# Shaping a minibinder against an FGGY carbohydrate kinase domain

The target, a carbohydrate kinase FGGY C-terminal domain-containing protein from Hyphomicrobiales: MTPTWDDPMFHPFLYGSGQGAEFRAGFYGLAGWHREGHMLRALFEGVMFEHRRHINVLKDAGVSFDKAVLSGGGSRSEHWPQIFADGLGVPITVPEARETGALGAAIGAGVAAGLFADYEAGVDAMTRSSATYRPNPAMQDHYNRRYRAYCGLADTLRSFWAEQAAEPSRTPPSKPPQ

The starting design, a 75-residue minibinder: MLELVSGVKLAIPFKQNGKHYVAVFKTNEDGSISTYIYELKKNKKGEIDAELIFAEIGSEDEEELKEFLIELKKQ

Backbone model:
């Protein structure tokens, strides 16, 4: 599915955001022709944009990087790693190893970047090659504009979220269901 | 809904002042992102060692990470 400007937008702020505890999740801009695939793409793009927002802190601090490693969740899908590559503007490698922890992901990324000896001891024998997804230059302007719209939508909704949080009849959740 | 993306980790290797680091950004079940920074090096036995030097669980307040990275650059 090729992304378009008419695709829906998703904010993943299910329990607020560091930008504001009153932030909430939602889909925006739904239309009658949108189907399950558009919703799933919007969900993953929203997660990618939150990663992009955090990664921008690295860039703002002067950290230089030219690649990233994606693991866990939907990382084995053929579509979602490409969304990260296009949206972040760097090559994305999905390793063979099935890492579930941040430490393992860090070691695997170091190995994939050629910093240390190969991490072969932990590699699943059933999956021996990693896949690298490269940014499509044709998507760069699209995702840069979408990211700005993603951030701008949150700013637009800020007063709405604040009003909802201040509603006198509201009962704040004590614990999210699992 | 977010179980489809929960546990997704984006690991970004970078170099600063001759040292090797990896920033790991993990998507939590609530949609927030936990941030970890490890320093990677070989230990005395030549084995890969990773030291956790920064962690922020489920926080999206970018100022602590930014301040940490600025201090890291000064080393």
């Amino acid at each position: 599915m090729t992304p378009t400007w008419d695709d829906p937008m998703f904010h993943p702020f299910l329990y607020g955001s560091g930008q504001g505890a009153e932030f909430r999740a939602g889909f925006y801009g739904l239309a009658g022709w949108h189907r399950e695939g558009h919703m799933l793409r919007a969900l993953f793009e929203g997660v990618m944009f939150e990663h992009r927002r955090h990664i921008n802190v690295l860039k703002d601090a002067g950290v230089s990087f030219d690649k990233a490693v994606l693991s866990g969740g939907g990382s084995r899908s053929e579509h979602w790693p490409q969304i990260f590559a296009d949206g972040l503007g760097v090559p994305i490698t999905v390793p063979e190893a099935r890492e579930t922890g941040a430490l393992g992901a860090a070691i695997g990324a170091g190995v994939a970047a050629g910093l240390f000896a190969d991490y072969e001891a932990g590699v699943d024998a059933m999956t021996r090659s990693s896949a690298t997804y490269r940014p499509n230059p044709a998507m760069q302007d699209h995702y840069n504009r979408r990211y700005r719209a993603y951030c701008g939508l949150a700013d637009t909704l800020r007063s709405f979220w604040a009003e909802q949080a201040a509603e006198p009849s509201r009962t704040p959740p004590s614990k999210p269901p699992q | 809904m977010l179980e489809l993306v929960s546990g997704v980790k984006l690991a970004i290797p970078f170099k600063q002042n001759g040292k090797h680091y990896v920033a790991v950004f993990k998507t939590n079940e609530d949609g927030s992102i936990s941030t970890y920074i490890y320093e990677l090096k070989k230990n005395k036995k030549g084995e890969i060692d990773a030291e956790l030097i920064f962690a922020e669980i489920g926080s999206e307040d970018e100022e602590e990470l930014k301040e940490f990275l600025i201090e890291l650059k000064k080393q």

The site was broad and largely nonpolar. At its center, the binder's first strand paired with a target strand through backbone hydrogen bonds at V69 and S71. To one side lay the target helix bearing H51, H54, V57 and L58. To the other lay an alanine-rich target helix, including A105, A106 and A109, followed by a loop carrying F116.

Nothing here was measured: the structures were predicted, and every effect on binding came from a model's assessment of the interface. Each design was built on the best one so far, the current lead, and compared with it.

## The binder's loops and fourth strand

We began with S59W, in a binder loop where the serine only grazed the target's H54. Predicted binding was essentially unchanged. The tryptophan lay against target Y15 and P177 and hydrogen-bonded to the Y15 backbone, while binder K9 lost its hydrogen bond to target T100. Extra contact with these loops apparently offered little net benefit, and the serine stayed.

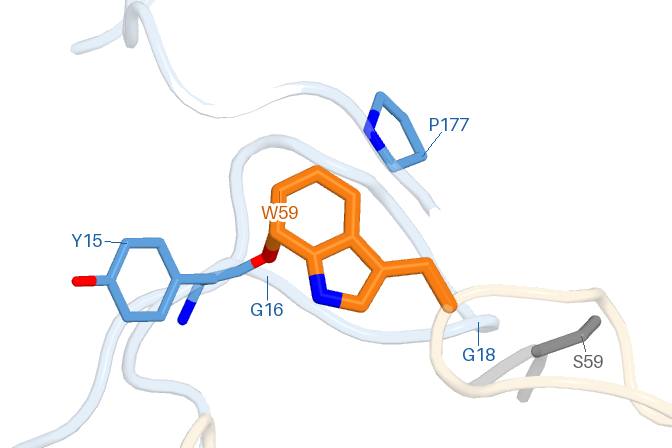
S59W with target Y15, G16, G18 and P177, showing the old side chain in gray, the new one in orange and the target's residues in blue. Throughout, dashed lines are the polar contacts of just the one model drawn; some don't hold up in repeat predictions, and the text doesn't count them.

V5A shortened a loop residue that rested on target L43, F44 and V47. The calculation had no real preference. Alanine touched V47 and W80, and the binder's neighboring L4 picked up F44, which may have compensated for the smaller side chain. The starting design remained the current lead.

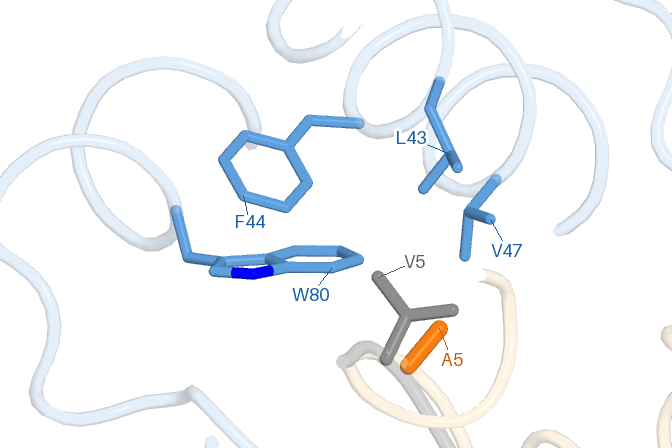
V5A beside target L43, F44, V47 and W80.

On the fourth strand, I48V trimmed an isoleucine that sat against target I107 and F116. The modelled interaction held steady. Valine kept both partners and added Y119, while binder K9 formed a salt bridge with target E99. A smaller branched side chain seemed sufficient here, but the mutation was not kept.

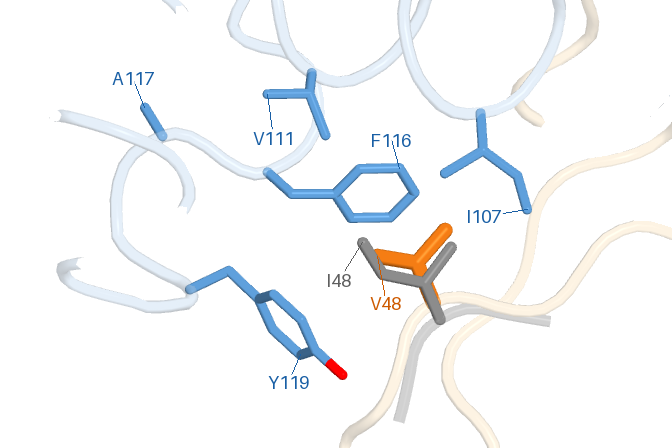
I48V among target I107, F116 and Y119.

I48L changed the branching of that same isoleucine beside target I107 and F116. Predicted binding again stayed level. Leucine reached the same residues as valine had, suggesting that this patch accepted several aliphatic shapes. The current lead retained isoleucine.

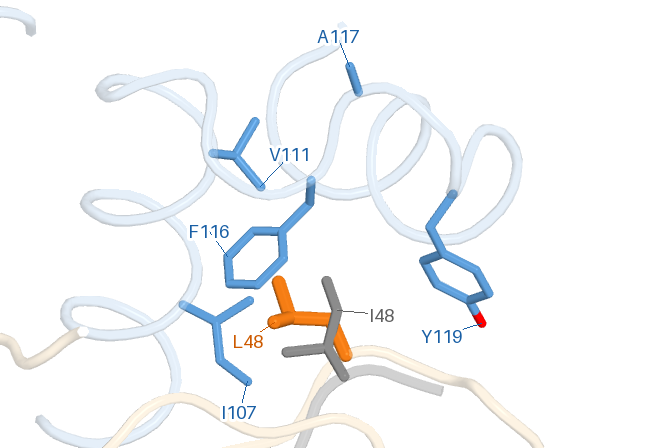
I48L with target I107, V111, F116 and Y119.

## The sheet across the target's helices

A23L enlarged a second-strand alanine that touched target L58. It was neither favored nor disfavored by the calculation. Leucine still met L58, but binder F25 lost its own contact there, amid other shifts. The larger side chain may simply have taken over its neighbor's packing, and it was not carried forward.

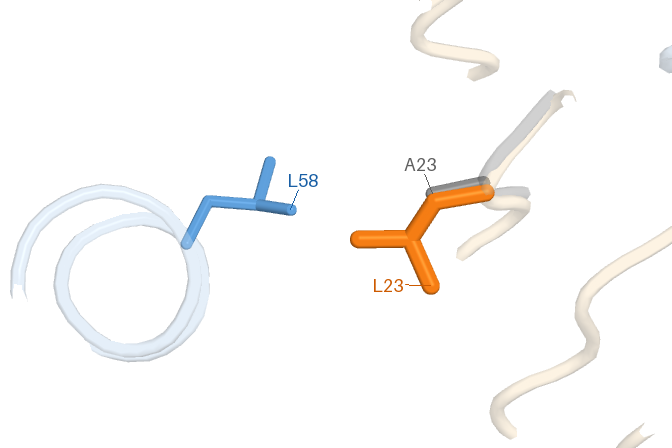
A23L next to target L58.

The next design was F25Y/K41A/E60H. F25 lay on target H54, I55 and L58, and K41 brushed F116. E60 had a hydrogen bond to target S17 and a salt bridge with R53, but also sat near the like-charged E50. Predicted binding was about the same, so the current lead stood. Tyrosine preserved the aromatic packing, alanine made no lasting contact, and histidine only skimmed G18 and H54. Relief of charge repulsion may have offset the lost polar bonds.

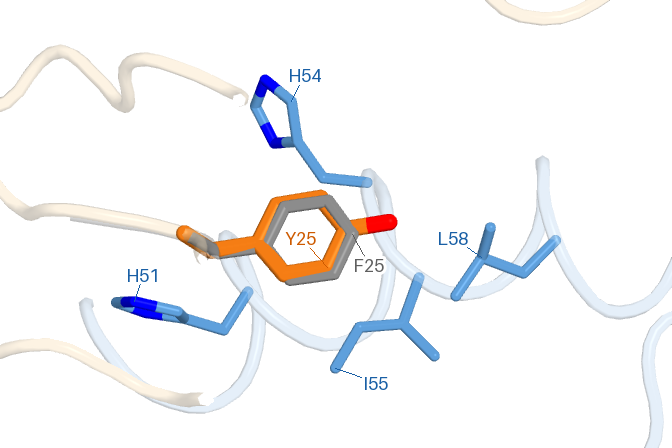
F25Y against target H51, H54, I55 and L58.

L10Q/I33N/I48M altered three nonpolar residues. L10 was nestled among target H51, I55, A68 and L88; I33 met E50, H51 and H54; and I48 met I107 and F116. The modelled interaction got weaker, and the design was dropped. Glutamine kept only A68 and asparagine only H54, while methionine traded I107 for Y119. Putting polar amides where hydrocarbon had packed was a plausible cause, though no single mutation could be blamed.

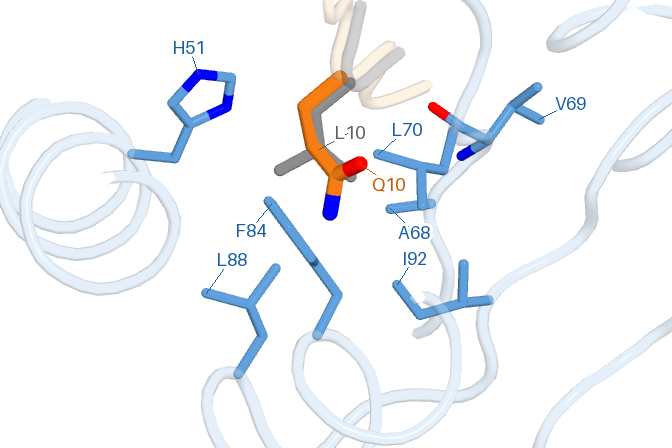
L10Q surrounded by target H51, A68, L70, F84 and L88.

L10Q/A23L/E62Q combined the same replacement of the enclosed leucine with changes at A23, beside target L58, and E62, which formed a salt bridge with R53 and touched V57. Predicted binding was reduced. Binder Q10 hydrogen-bonded to target H51 and touched F84, L23 stayed on L58, and Q62 left the salt bridge for H54. This design was also set aside. The shared L10Q suggested a cost for burying an amide, although it was never tested alone.

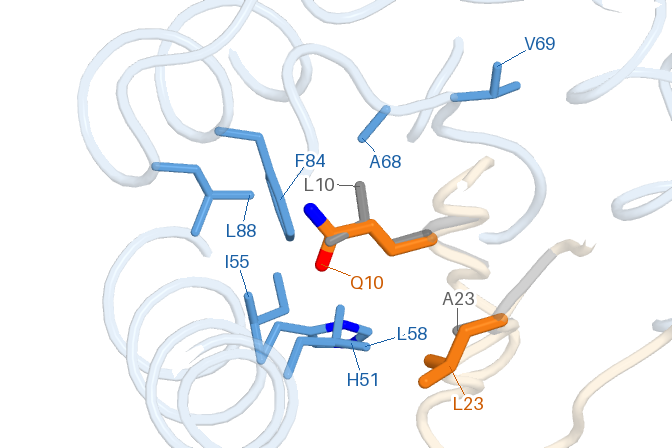
L10Q and A23L with target H51, I55, L58, F84 and L88.

In F14E/V22M/T35N, the original F14 leaned on target V63, V22 sat against A106 and A109, and T35 scarcely reached H54. The modelled interaction became far weaker, leaving the starting design in place. All three replacements kept the same partners, so the contacts did not explain the loss. A charge beside nonpolar V63, or a long methionine crowding the alanine-rich helix, might have contributed.

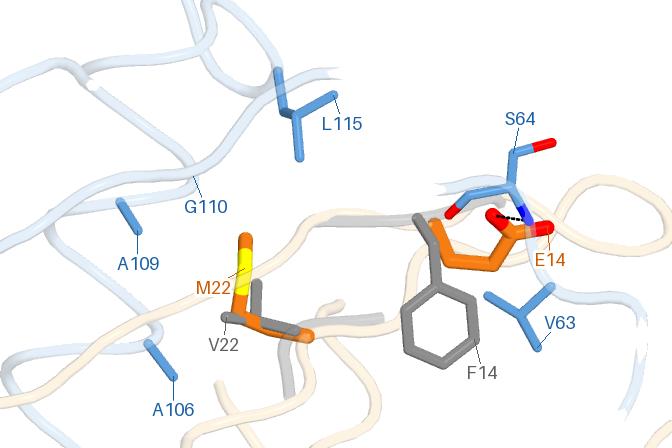
V22M and F14E near target V63, A106 and A109.

## The paired strand and its surroundings

K9Y/A11I/K66Y changed both the first strand and the binder's helix. K9 and A11 made backbone hydrogen bonds to target S71 and V69, respectively. K9 also touched T100, G101 and A105, while K66 only grazed V57. Predicted binding improved, and this design became the current lead.

The strand pairing survived. Binder Y9 now lay against target S71, G101, A102 and A105, I11 against V69, A105 and A109, and Y66 against D60 and A61. Small target residues probably left room that these bulky side chains could fill, but the credit belonged to the three mutations together.

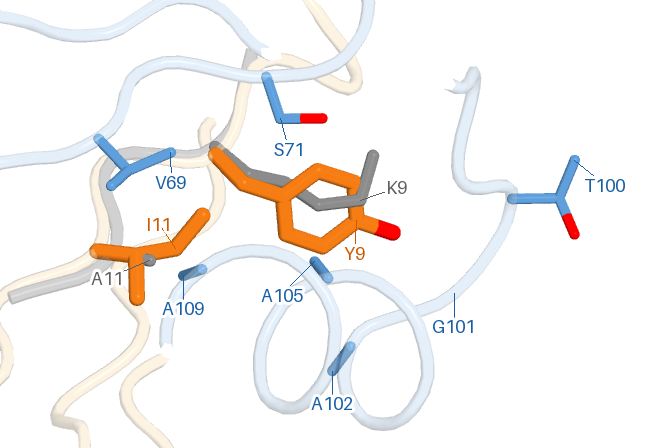
K9Y and A11I with target V69, S71, A102, A105 and A109.

On that background came F14G/Y38F/I48M. F14 contacted target V63, Y38 lay along the alanine-rich helix and hydrogen-bonded to the L103 backbone, and I48 touched I107, F116 and Y119. The calculation disfavored the combination, which was discarded. Glycine lost V63, phenylalanine kept its packing but lacked the hydroxyl for the hydrogen bond, and methionine again let go of I107. Any of these losses could have mattered, as could glycine's flexibility within a strand.

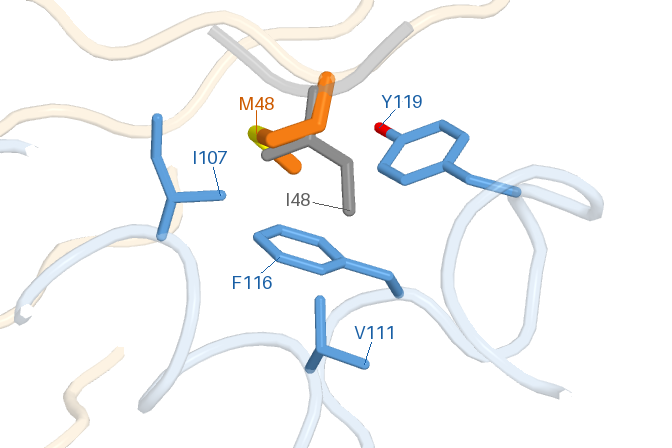
I48M beside target I107, V111, F116 and Y119.

## Near the target's C-terminal tail

In the current lead, E29 brushed target L14, L40 rested on F116, and D30 touched Y15 while making a salt bridge with K175 and a hydrogen bond to Q178. With E29I/D30L/L40A, predicted binding fell. Isoleucine found no stable partner, leucine met Y15 and P176 without the polar bonds, and alanine still reached F116. Nonpolar contact may have been a poor substitute for the aspartate's interactions, though shrinking L40 could also have contributed. None of the three was kept.

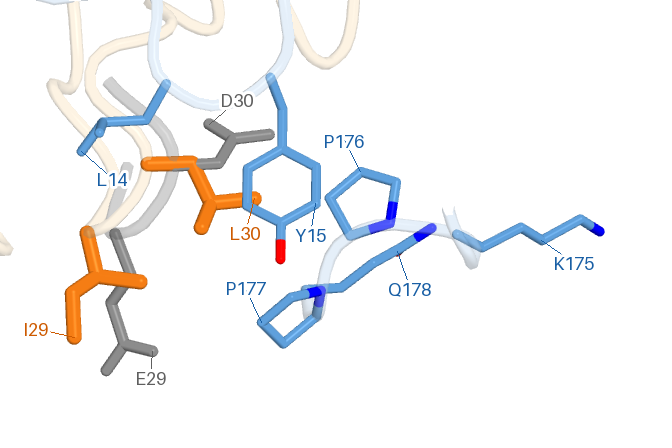
D30L and E29I with target L14, Y15, K175, P176 and Q178.

I57K placed a charge at a binder loop position that only glanced off target Q178. The modelled interaction was about as strong as before. Lysine made equally slight contact, probably because this position lay at the fringe of the site, and the current lead was retained.

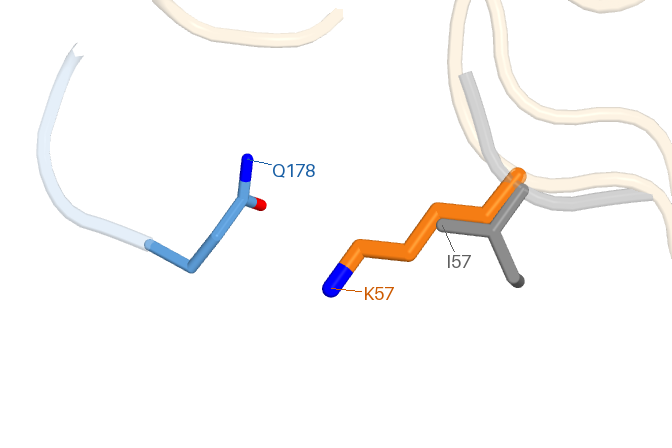
I57K near target Q178.

## Along the target helix from L40 to A61

K73L replaced a lysine in the binder's helix that hydrogen-bonded to the backbone of target A61. This left predicted binding much as it was. Leucine settled against G62 and V63, in what looked like an even exchange of a polar bond for nonpolar contact. The lysine stayed.

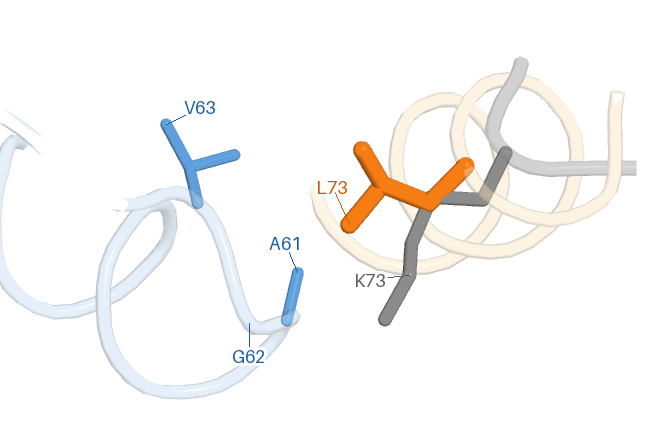
K73L with target A61, G62 and V63.

Earlier in the same binder helix, E62L replaced the glutamate that formed a salt bridge with target R53. The modelled interaction got stronger, and the mutation joined the current lead. Leucine packed against H54 and V57, and binder Y66 gained contact with V57 as well. Covering this surface was probably worth more than a salt bridge competing with water. Glutamine had also reached H54, without V57, but its accompanying mutations prevented a direct comparison.

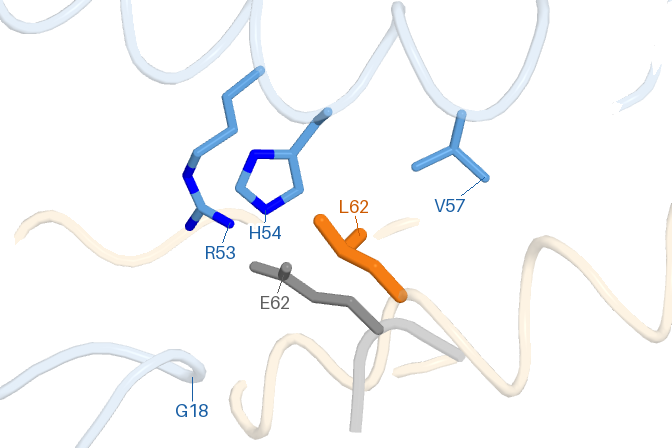
E62L against target R53, H54 and V57.

L4W/V5R/F25T changed the binder's N-terminal loop and second strand. L4 lightly touched target L40 and G74; V5 sat among L43, F44, V47 and W80; and F25 covered H54, I55 and L58. The design was disfavored by the calculation and not adopted. Tryptophan reached L43, but arginine made no sustained contact, and binder L2 lost its packing. Threonine hydrogen-bonded to H51 while giving up the ring's contacts. The likely cost was lost nonpolar packing in either or both regions.

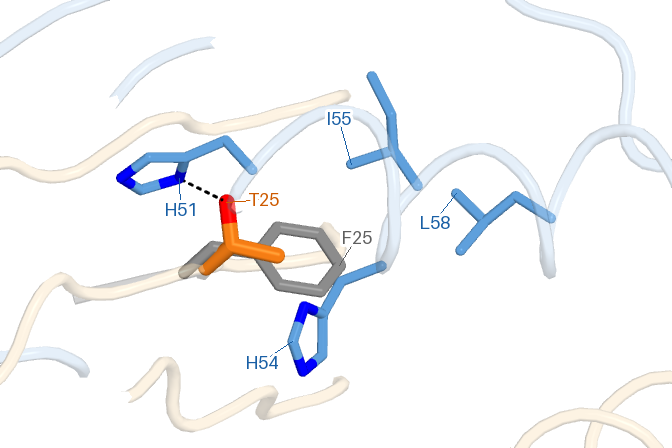
F25T beside target H51, H54, I55 and L58.

## The interface as a whole

The best design overall carried K9Y/A11I/E62L/K66Y, and its predicted binding was far better than that of the start.

Its sequence: MLELVSGVYLIIPFKQNGKHYVAVFKTNEDGSISTYIYELKKNKKGEIDAELIFAEIGSEDLEELYEFLIELKKQ

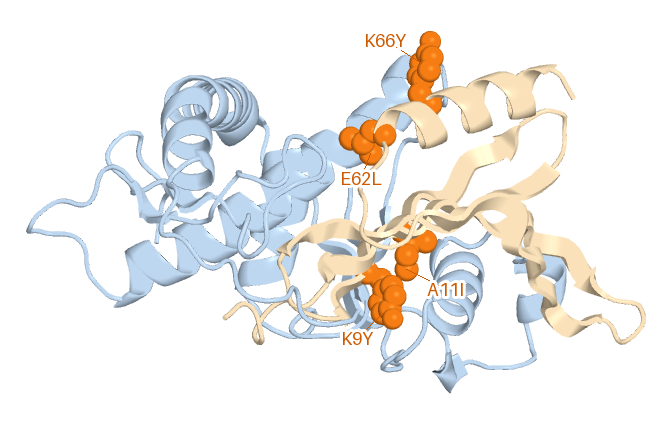
The final complex, with the target in pale blue, the binder in pale orange and the side chains that differ from the start as orange spheres.

The predictions favored a binder that paired its first strand with target V69 and S71 and covered the surfaces on both sides with nonpolar side chains. Aromatic Y9 and branched I11 faced the alanine-rich helix and were favored as a set with Y66, which met the other helix. There, leucine at binder position 62 gave the only predicted gain traceable to one mutation.

The favored design also retained hydrophobic L10, F14, V22, F25 and I33, a hydrogen-bonding tyrosine at 38 and an aspartate at 30, although the evidence for these came from combined mutations. The calculation accepted valine or alanine at binder position 5, phenylalanine or tyrosine at 25, and isoleucine, valine or leucine at 48.

The predictions argued against combinations that put polar or charged side chains into packed positions, removed aromatic rings from the interface, or gave up the polar bonds of binder D30 and Y38. Added bulk or charge at positions 57 and 59 on the rim brought no computed benefit. What the calculation favored was closer nonpolar coverage of the target's helices around an intact strand pairing.